Mutating a nanobody against YhbY

The target is the bacterial ribosome assembly RNA-binding protein YhbY: MLTSKQRSNLKALAANLQPVAQVGKGGVNENMVKSLSDALEARELIKISVLTNAENEAKETGAALAEALKADCVAVIGRKVILYRRSSRKDFEHVEF

The starting nanobody, numbered sequentially along its chain, is: QVQLVESGGALVQPGGSLRLSCAASGFTSSILVMRWYRQAPGKEREWVAGMYPYNGDTSYEDSVKGRFTISRDDARNTVYLQMNSLKPEDTAVYYCNVLGSRNYWGQGTQVTVSS

Computed backbone of the complex, before any changes:
């Protein structure tokens, strides 16, 4: 579980990230979860955009994604969701925060 | 409308086995996580087991590892909890929980482990 300090540091690291995916009218599906899992394994810290036509609000979408991915929802800022998950890849240069 | 219907709860003796079923219907979006929870009298509801369809992973609460197995029937949107080597402390109402567009809960099924 992330501390308040860790969340603040991760938010700062994520500030200039481009979203890796968009959640729209169809909501979150299994294929999207699989794709985001691959992104987390590659990057550990990702940003997702929740479009105005999405079924659920960004906060609810972020919570659902965190549960499905076993990831931390670092922050929800406007329509952006920031997720963190430590990569399981060997010899990976992990994000320091 | 979304429905989760648990079944299979019963009275069994210590050391016995039960299989719980949770039939899921009415979903219009993907099922993202399938879980079992339980609530013993006077206690808070606790997580027991989870299954993650996107990669097939399962996970278990420490006290049930090696005794309980979560599984699904891919064809029928049914999740199971196989419970072996049952103990009196496993006595509880068992709830199915599914994350789809939101979290959905079943009505619960009573498991009683007593001599």
């Amino acid at each position: 579980m992330l501390t308040s300090k860790q969340r603040s540091n991760l938010k700062a690291l994520a500030a200039n990230l481009q979203p890796v995916a968009q959640v729209g009218k169809g909501g979150v599906n299994e294929n999207m979860v699989k794709s985001l899992s691959d992104a987390l394994e590659a990057r550990e810290l990702i940003k997702i955009s929740v479009l105005t036509n999405a079924e659920n609000e960004a906060k609810e979408t972020g919570a659902a994604l965190a549960e499905a991915l076993k990831a931390d929802c670092v922050a929800v800022i406007g329509r952006k969701v920031i997720l963190y998950r430590r990569s399981s890849r060997k010899d990976f240069e992990h994000v320091e925060f | 409308q979304v429905q989760l219907v648990e079944s299979g709860g019963a009275l069994v003796q210590p050391g016995g086995s039960l299989r719980l079923s949770c039939a899921a219907s009415g979903f219009t979006s993907s099922i993202l996580v399938m879980r079992w929870y339980r609530q013993a009298p006077g206690k808070e509801r606790e997580w027991v087991a989870g299954m993650y369809p996107y990669n097939g992973d399962t996970s278990y609460e420490d006290s049930v590892k090696g005794r309980f197995t979560i599984s699904r029937d891919d064809a029928r949107n049914t999740v199971y909890l196989q419970m072996n080597s049952l103990k009196p402390e496993d006595t509880a109402v068992y709830y199915c929980n599914v994350l789809g567009s939101r979290n959905y809960w079943g009505q619960g099924t009573q498991v009683t482990v007593s001599s």

All structures and binding outcomes here are computed, not measured.

1. We begin in the binder's CDR2, with proline 53 to tyrosine and tyrosine 54 to serine. Pro53 grazes target Glu30, while Tyr54 rests on the target's helical Val33, Lys34 and Ser37. The mutant looks like a far worse predicted binder than the starting design. No reliable pose emerges. Losing the broad ring at 54 may be responsible, though so may the added bulk at 53.

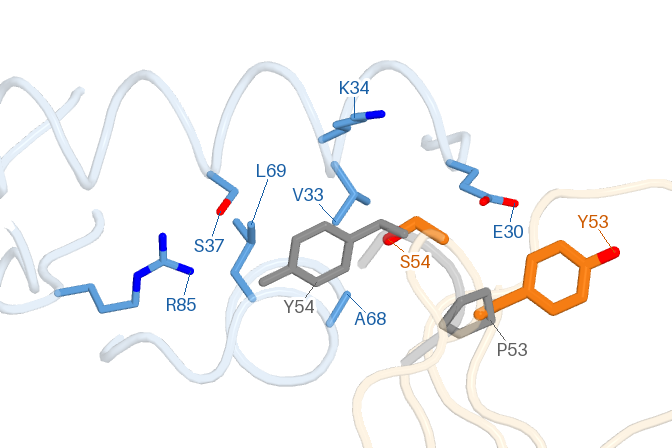
Proline 53 to tyrosine and tyrosine 54 to serine, overlaid on the earlier pose near target Glu30, Val33 and Lys34, with old side chains gray, new ones orange and target residues blue. Only one of the repeated predictions is pictured each time, with dashes for its possible hydrogen bonds; some don't hold up in repeat predictions, and the text doesn't count them.

2. Next come serine 30 to tyrosine, tyrosine 52 to tryptophan, tyrosine 54 to asparagine and leucine 99 to histidine. On the target, Ser30 touches Asn29, Tyr52 meets Ala68 and Lys70, Tyr54 covers its helical patch, and Leu99 meets Ala64 and Glu67. This mutant is predicted to be much weaker than the starting design. It cannot be placed with confidence, and with all three CDRs altered, we cannot blame any one mutation.

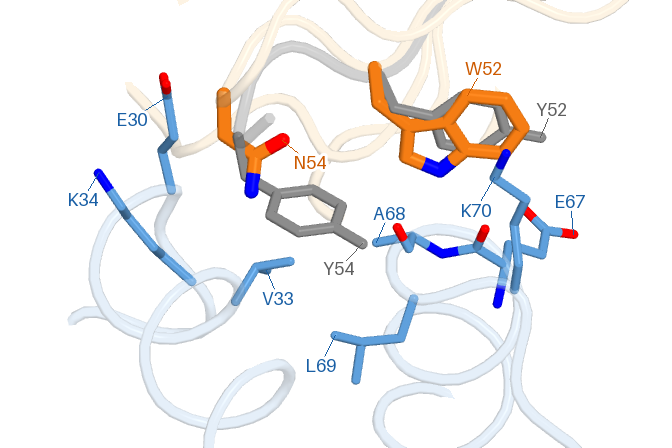
Tyrosine 54 to asparagine and tyrosine 52 to tryptophan, overlaid on the earlier pose near target Val33, Ala68 and Lys70.

3. Now take arginine 35 to threonine, in CDR1, where the arginine forms a salt bridge with target Glu67. In the model, this mutant seems to bind more strongly than the starting design, and we keep it. Thr35 hardly reaches Glu67, but binder Val33 now leans on that glutamate. Binder Ser59 gains a hydrogen bond to target Lys70, while Tyr52 leaves target Ala68. The salt bridge appears dispensable here, perhaps because its neighbors compensate.

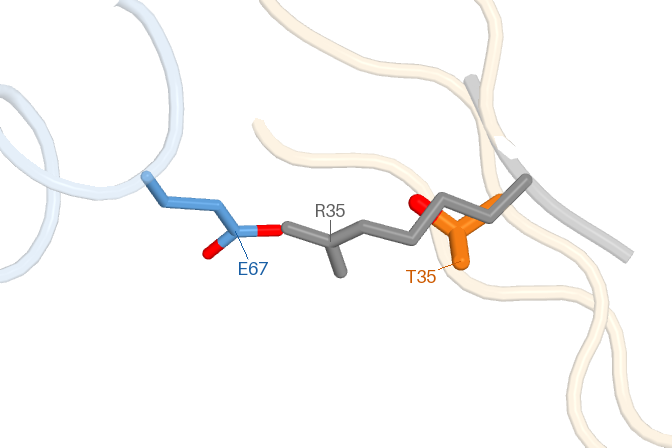
Arginine 35 to threonine beside target Glu67.

4. We try proline 53 to valine, at the position that only brushes target Glu30. The mutant is predicted to engage the target less strongly than the best design so far. Val53 does settle against Glu30, and binder Leu32, Tyr54 and Leu99 gain contacts, although Tyr54 loses target Lys34. These contacts do not explain the decline.

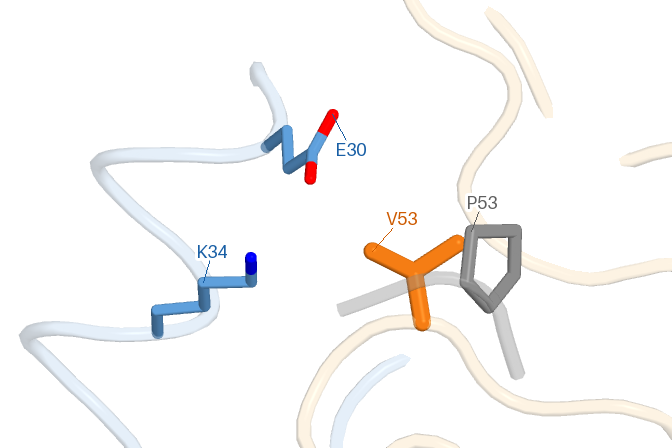
Proline 53 to valine near target Glu30 and Lys34.

5. This mutant combines threonine 35 to arginine, proline 53 to valine, serine 101 to glycine and asparagine 103 to histidine. Thr35 and Pro53 scarcely touch the target. In CDR3, Ser101 hydrogen-bonds through backbone to target Asn56, and Asn103 bonds to target Glu67. Against this target, the mutant is a better predicted binder than the best design so far, and all four mutations carry forward. Arg35 restores the salt bridge, Val53 meets Glu30, His103 both bonds to and rests on Glu67, and Gly101 makes only glancing contact. CDR1 gains hydrogen bonds from Thr28 to target Glu55, and from Ser29 and Ser30 to the backbone of target Val28. That anchoring may outweigh a few lost packing contacts, but no single mutation can claim the credit.

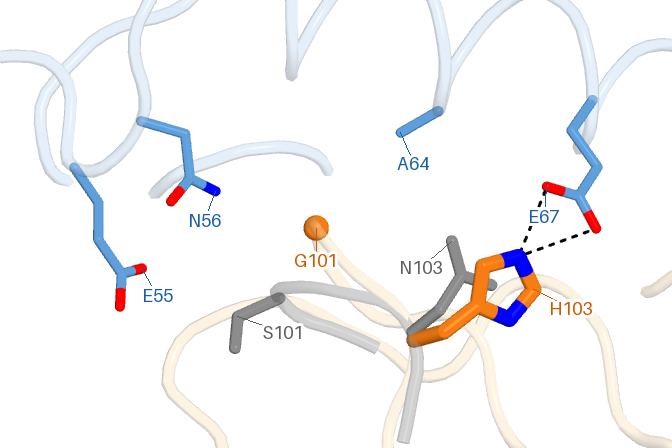
Serine 101 to glycine and asparagine 103 to histidine near target Asn56, Ala64 and Glu67.

6. Next are arginine 35 to leucine and arginine 102 to phenylalanine. These arginines form salt bridges with target Glu67 and Glu60, respectively. The modelled mutant looks like a much poorer binder than the best design so far. Leu35 barely reaches Glu67, Phe102 lies against target Asn56 and Glu60, and both CDR1 bonds to target Val28 disappear. Greasy side chains probably suit this acidic helix poorly, though mutant 3 warns us against blaming the loss of Arg35 alone.

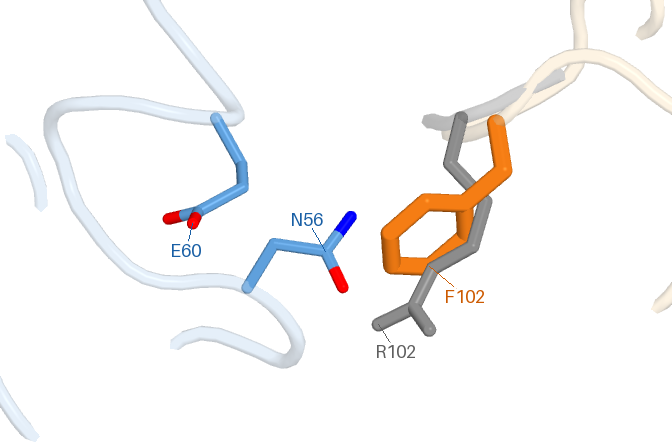
Arginine 102 to phenylalanine beside target Asn56 and Glu60.

7. Consider serine 30 to leucine with tyrosine 54 to tryptophan. Ser30 bonds to the backbone of target Val28 and Glu30, and Tyr54 now spans target Val33, Ser37, Ala68, Leu69 and Lys70. This mutant is a far weaker binder, by prediction, than the best design so far. Trp54 keeps much of the patch and bonds to the Ala68 backbone. Leu30 touches target Asn29 and Glu30 but makes neither of serine's bonds, and binder Thr28 and Ser29 lose theirs too. Either larger side chain could be dislodging CDR1.

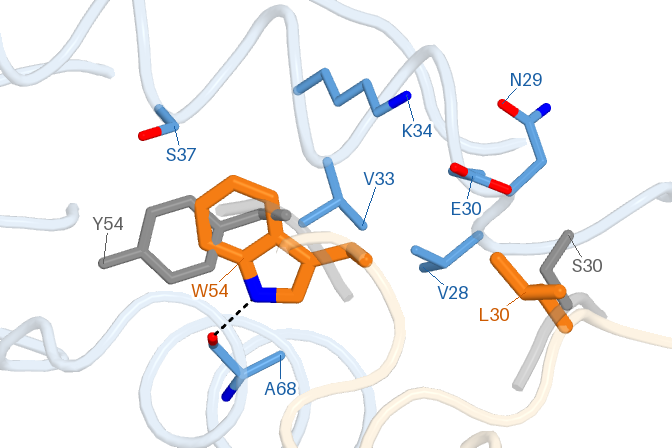
Tyrosine 54 to tryptophan and serine 30 to leucine near target Val28, Glu30, Val33 and Ala68.

8. Here the mutation is leucine 99 to phenylalanine, in CDR3. The leucine sits on target Ala64, Glu67 and Ala68. It seems from the model that this mutant binds much less strongly than the best design so far. Phe99 loses Ala68, and although Tyr54 picks up target Arg85, the hydrogen bonds from binder residues 28 to 30 vanish. Alanines let a partner come close to a helix, so the bigger ring may shift the whole binder.

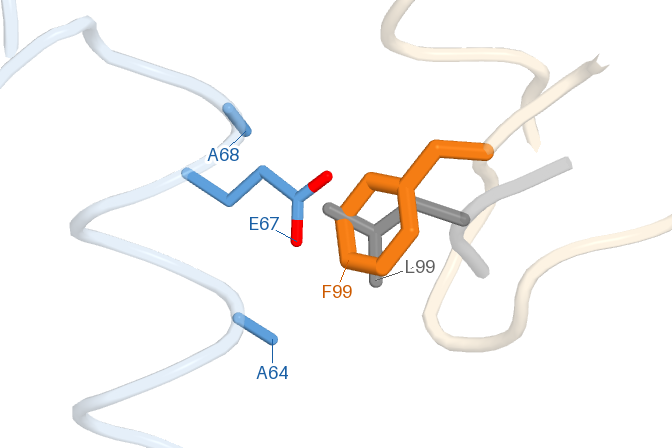
Leucine 99 to phenylalanine against target Ala64, Glu67 and Ala68.

9. We turn to tyrosine 54 to arginine, replacing the ring that spans target Val33, Ser37, Ala68, Leu69 and Lys70. The mutant is expected to engage the target far more weakly than the best design so far. There is no dependable pose, and this time one mutation is responsible. A flexible cation is probably a poor substitute on a partly hydrophobic patch flanked by lysines.

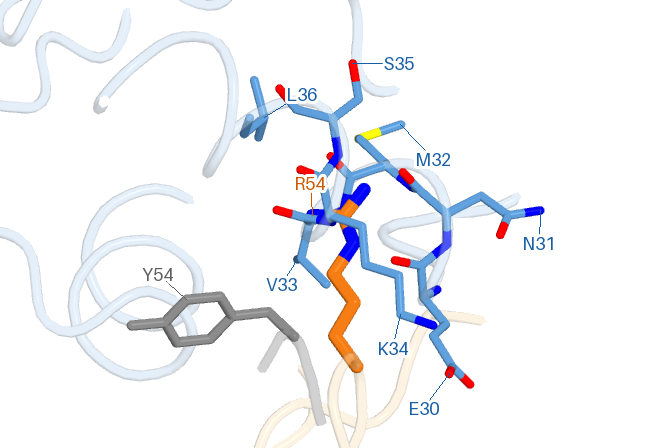
Tyrosine 54 to arginine, overlaid on the earlier pose near target Glu30, Val33 and Lys34.

10. Now we pair threonine 28 to isoleucine with tyrosine 54 to threonine. Thr28 hydrogen-bonds to target Glu55, and Tyr54 lies across target Val33 and Leu69. For this target, the mutant is a much worse predicted binder than the best design so far. Its placement is uncertain. Isoleucine has no hydroxyl to offer Glu55, and threonine covers less surface than tyrosine, so either could matter.

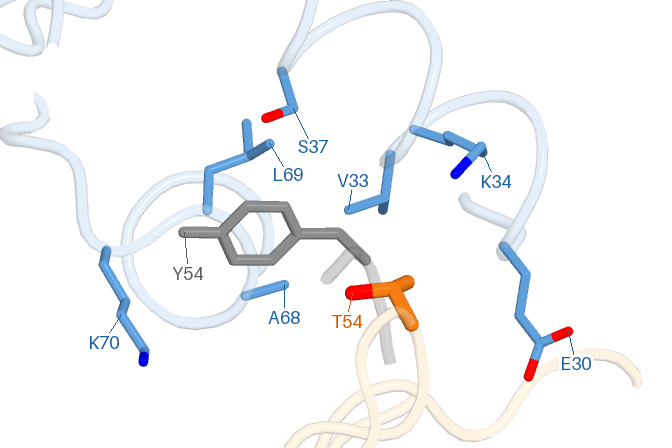
Tyrosine 54 to threonine near target Val33, Ser37, Leu69 and Lys70.

11. This mutant carries leucine 32 to tyrosine, asparagine 55 to serine, leucine 99 to phenylalanine and histidine 103 to phenylalanine. On the target, Leu32 contacts Val28, Val33 and Ala68, Asn55 grazes Lys70, Leu99 sits on Ala64, Glu67 and Ala68, and His103 bonds to Glu67. Computationally, it looks like a far worse binder than the best design so far. No convincing pose is found. Phe99 is already harmful alone, and another ring at 32 may add crowding.

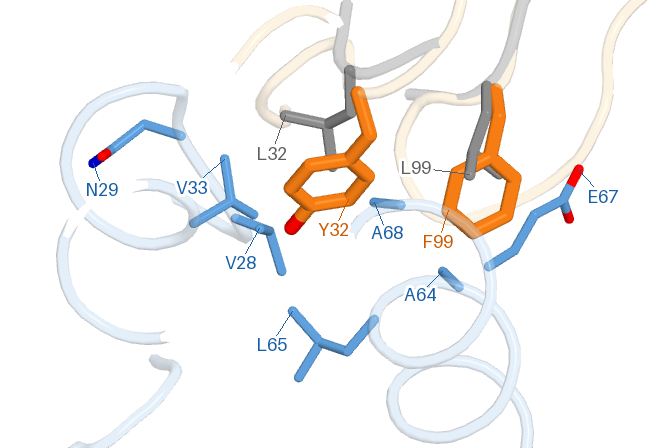
Leucine 32 to tyrosine and leucine 99 to phenylalanine, overlaid on the earlier pose near target Val28, Val33, Ala64 and Ala68.

12. Next we make tyrosine 52 to valine and tyrosine 54 to serine. Both rings touch target Ala68 and Lys70, and Tyr54 extends to target Val33, Ser37 and Leu69. The mutant is predicted to be a much weaker binder than the best design so far. The model cannot settle on a pose, plausibly because two short side chains remove much of CDR2's packing surface.

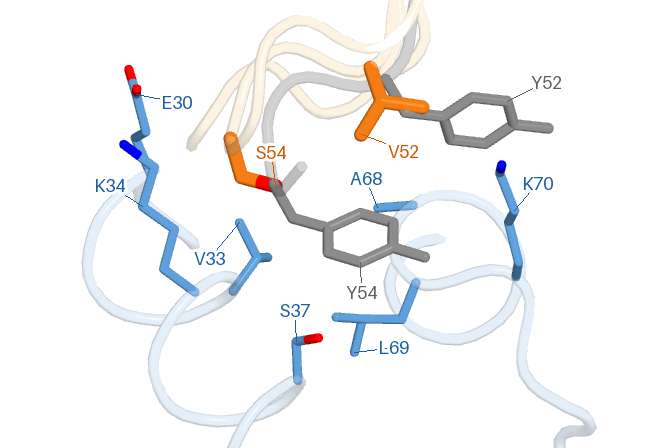
Tyrosine 54 to serine and tyrosine 52 to valine, overlaid on the earlier pose near target Val33, Ala68 and Lys70.

13. Take serine 29 to asparagine with histidine 103 to asparagine. Ser29 bonds to the backbone of target Val28, and His103 bonds to and rests on target Glu67. It seems that this mutant binds more strongly in the model than the best design so far, so both mutations stay. Each asparagine preserves its predecessor's hydrogen bond. Binder Leu32 gains contact with target Glu30, while Ser30 loses it. The amides may fit these polar sites better, but the contacts offer no clear explanation.

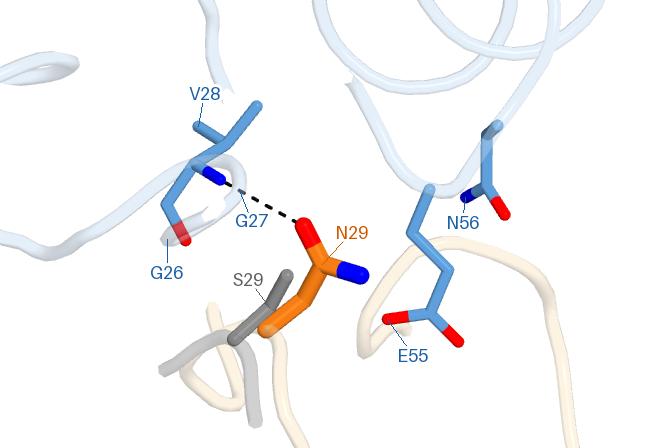
Serine 29 to asparagine near target Gly27, Val28 and Glu55.

14. Now come leucine 32 to arginine and tyrosine 54 to phenylalanine. Leu32 nestles among target Val28, Glu30, Val33 and Ala68, and Tyr54 contacts target Val33, Ser37, Leu69 and Lys70. The mutant is computed to engage the target far less strongly than the best design so far. It has no trustworthy pose. Putting a charge into Leu32's mostly hydrophobic site is the likelier problem, but we cannot exclude a role for tyrosine's hydroxyl.

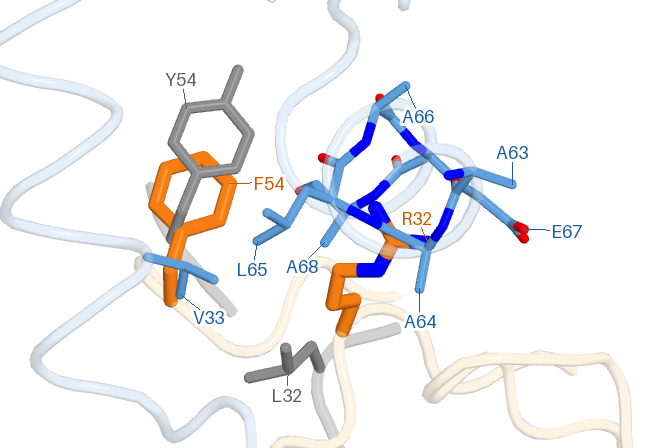
Leucine 32 to arginine and tyrosine 54 to phenylalanine, overlaid on the earlier pose near target Val33, Ala64 and Ala68.

15. We combine serine 30 to leucine with glycine 101 to serine. Both original residues make backbone hydrogen bonds, Ser30 to target Val28 and Gly101 to target Asn56. Toward this target, the mutant is a far poorer predicted binder than the best design so far. The complex cannot be modelled confidently. Earlier designs accommodate Ser101, so suspicion falls on Leu30, which may crowd the close approach of the two backbones.

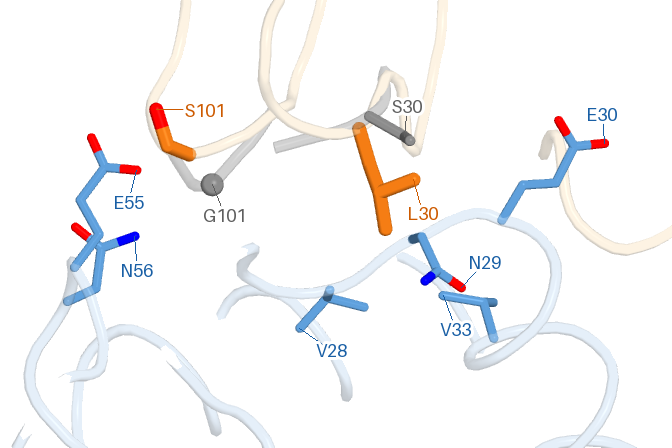
Serine 30 to leucine and glycine 101 to serine near target Val28, Asn29 and Asn56.

16. Here we have tyrosine 54 to glutamate, where the ring lies on target Val33, Ser37, Leu69 and Lys70. In the prediction, this looks like a much worse binder than the best design so far. No credible pose appears, despite the nearby lysines. Since arginine also fares badly, this patch probably needs broad, uncharged packing more than a charge of either sign.

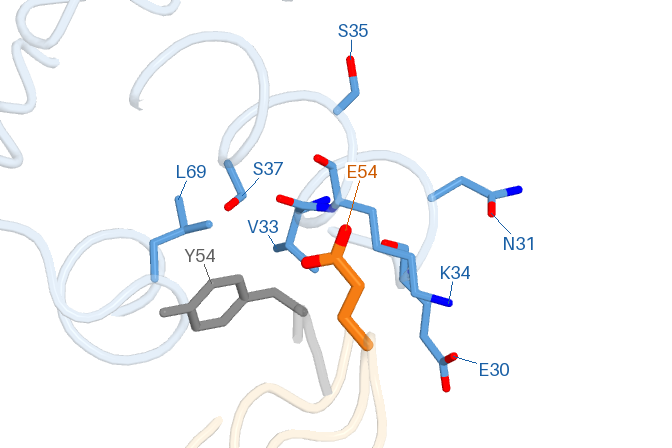
Tyrosine 54 to glutamate, overlaid on the earlier pose near target Val33, Lys34, Ser37 and Leu69.

17. Consider asparagine 29 to arginine with tyrosine 52 to serine. Asn29 bonds to the backbone of target Val28, and Tyr52 rests on target Ala68 and Lys70. This mutant is expected to be a far weaker binder than the best design so far. Its pose is unresolved. The long arginine may disturb CDR1's anchoring, or the loss of the ring may loosen CDR2.

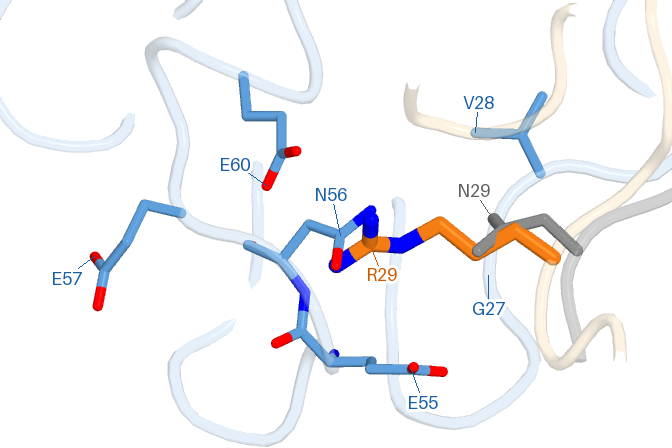
Asparagine 29 to arginine, overlaid on the earlier pose near target Val28, Glu55 and Asn56.

The best design overall is mutant 13: QVQLVESGGALVQPGGSLRLSCAASGFTNSILVMRWYRQAPGKEREWVAGMYVYNGDTSYEDSVKGRFTISRDDARNTVYLQMNSLKPEDTAVYYCNVLGGRNYWGQGTQVTVSS

It differs from the start by serine 29 to asparagine, proline 53 to valine and serine 101 to glycine. Its predicted binding is far better, with a confidently modelled interface.

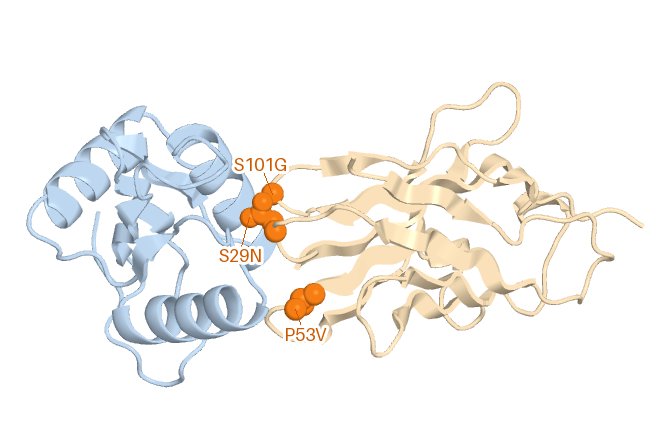
The final complex, with the target pale blue, the binder pale orange and side chains that differ from the start as orange spheres.

So what does YhbY want? The predictions favor hydrophobic packing across two target helices, surrounded by polar contacts. At the center, they favor binder Leu32 against target Val28, Val33 and Ala68, and Leu99 against target Ala64 and Ala68. Binder Tyr54 covers target Val33 and Leu69, and Tyr52 lies on target Ala68 and Lys70. Every mutant replacing either tyrosine fares far worse, though only Tyr54 is changed alone.

At one edge, the predictions favor compact polar residues at binder positions 28 to 30, bonding to target Glu55 and the Val28 backbone. Elsewhere, the best design matches the target's charges: Arg35 and Asn103 meet Glu67, Arg102 meets Glu60, Asp57 meets Lys70, and framework Arg72 and Arg76 meet Glu30. The Arg35 bridge appears negotiable, and Val53 is favored only alongside other mutations.

The predictions argue against a charge at 54 or phenylalanine at 99. Less directly, they discourage small residues at 52 or 54, bulk at 30, a ring or charge at 32, and stripping both arginines that face the acidic helix.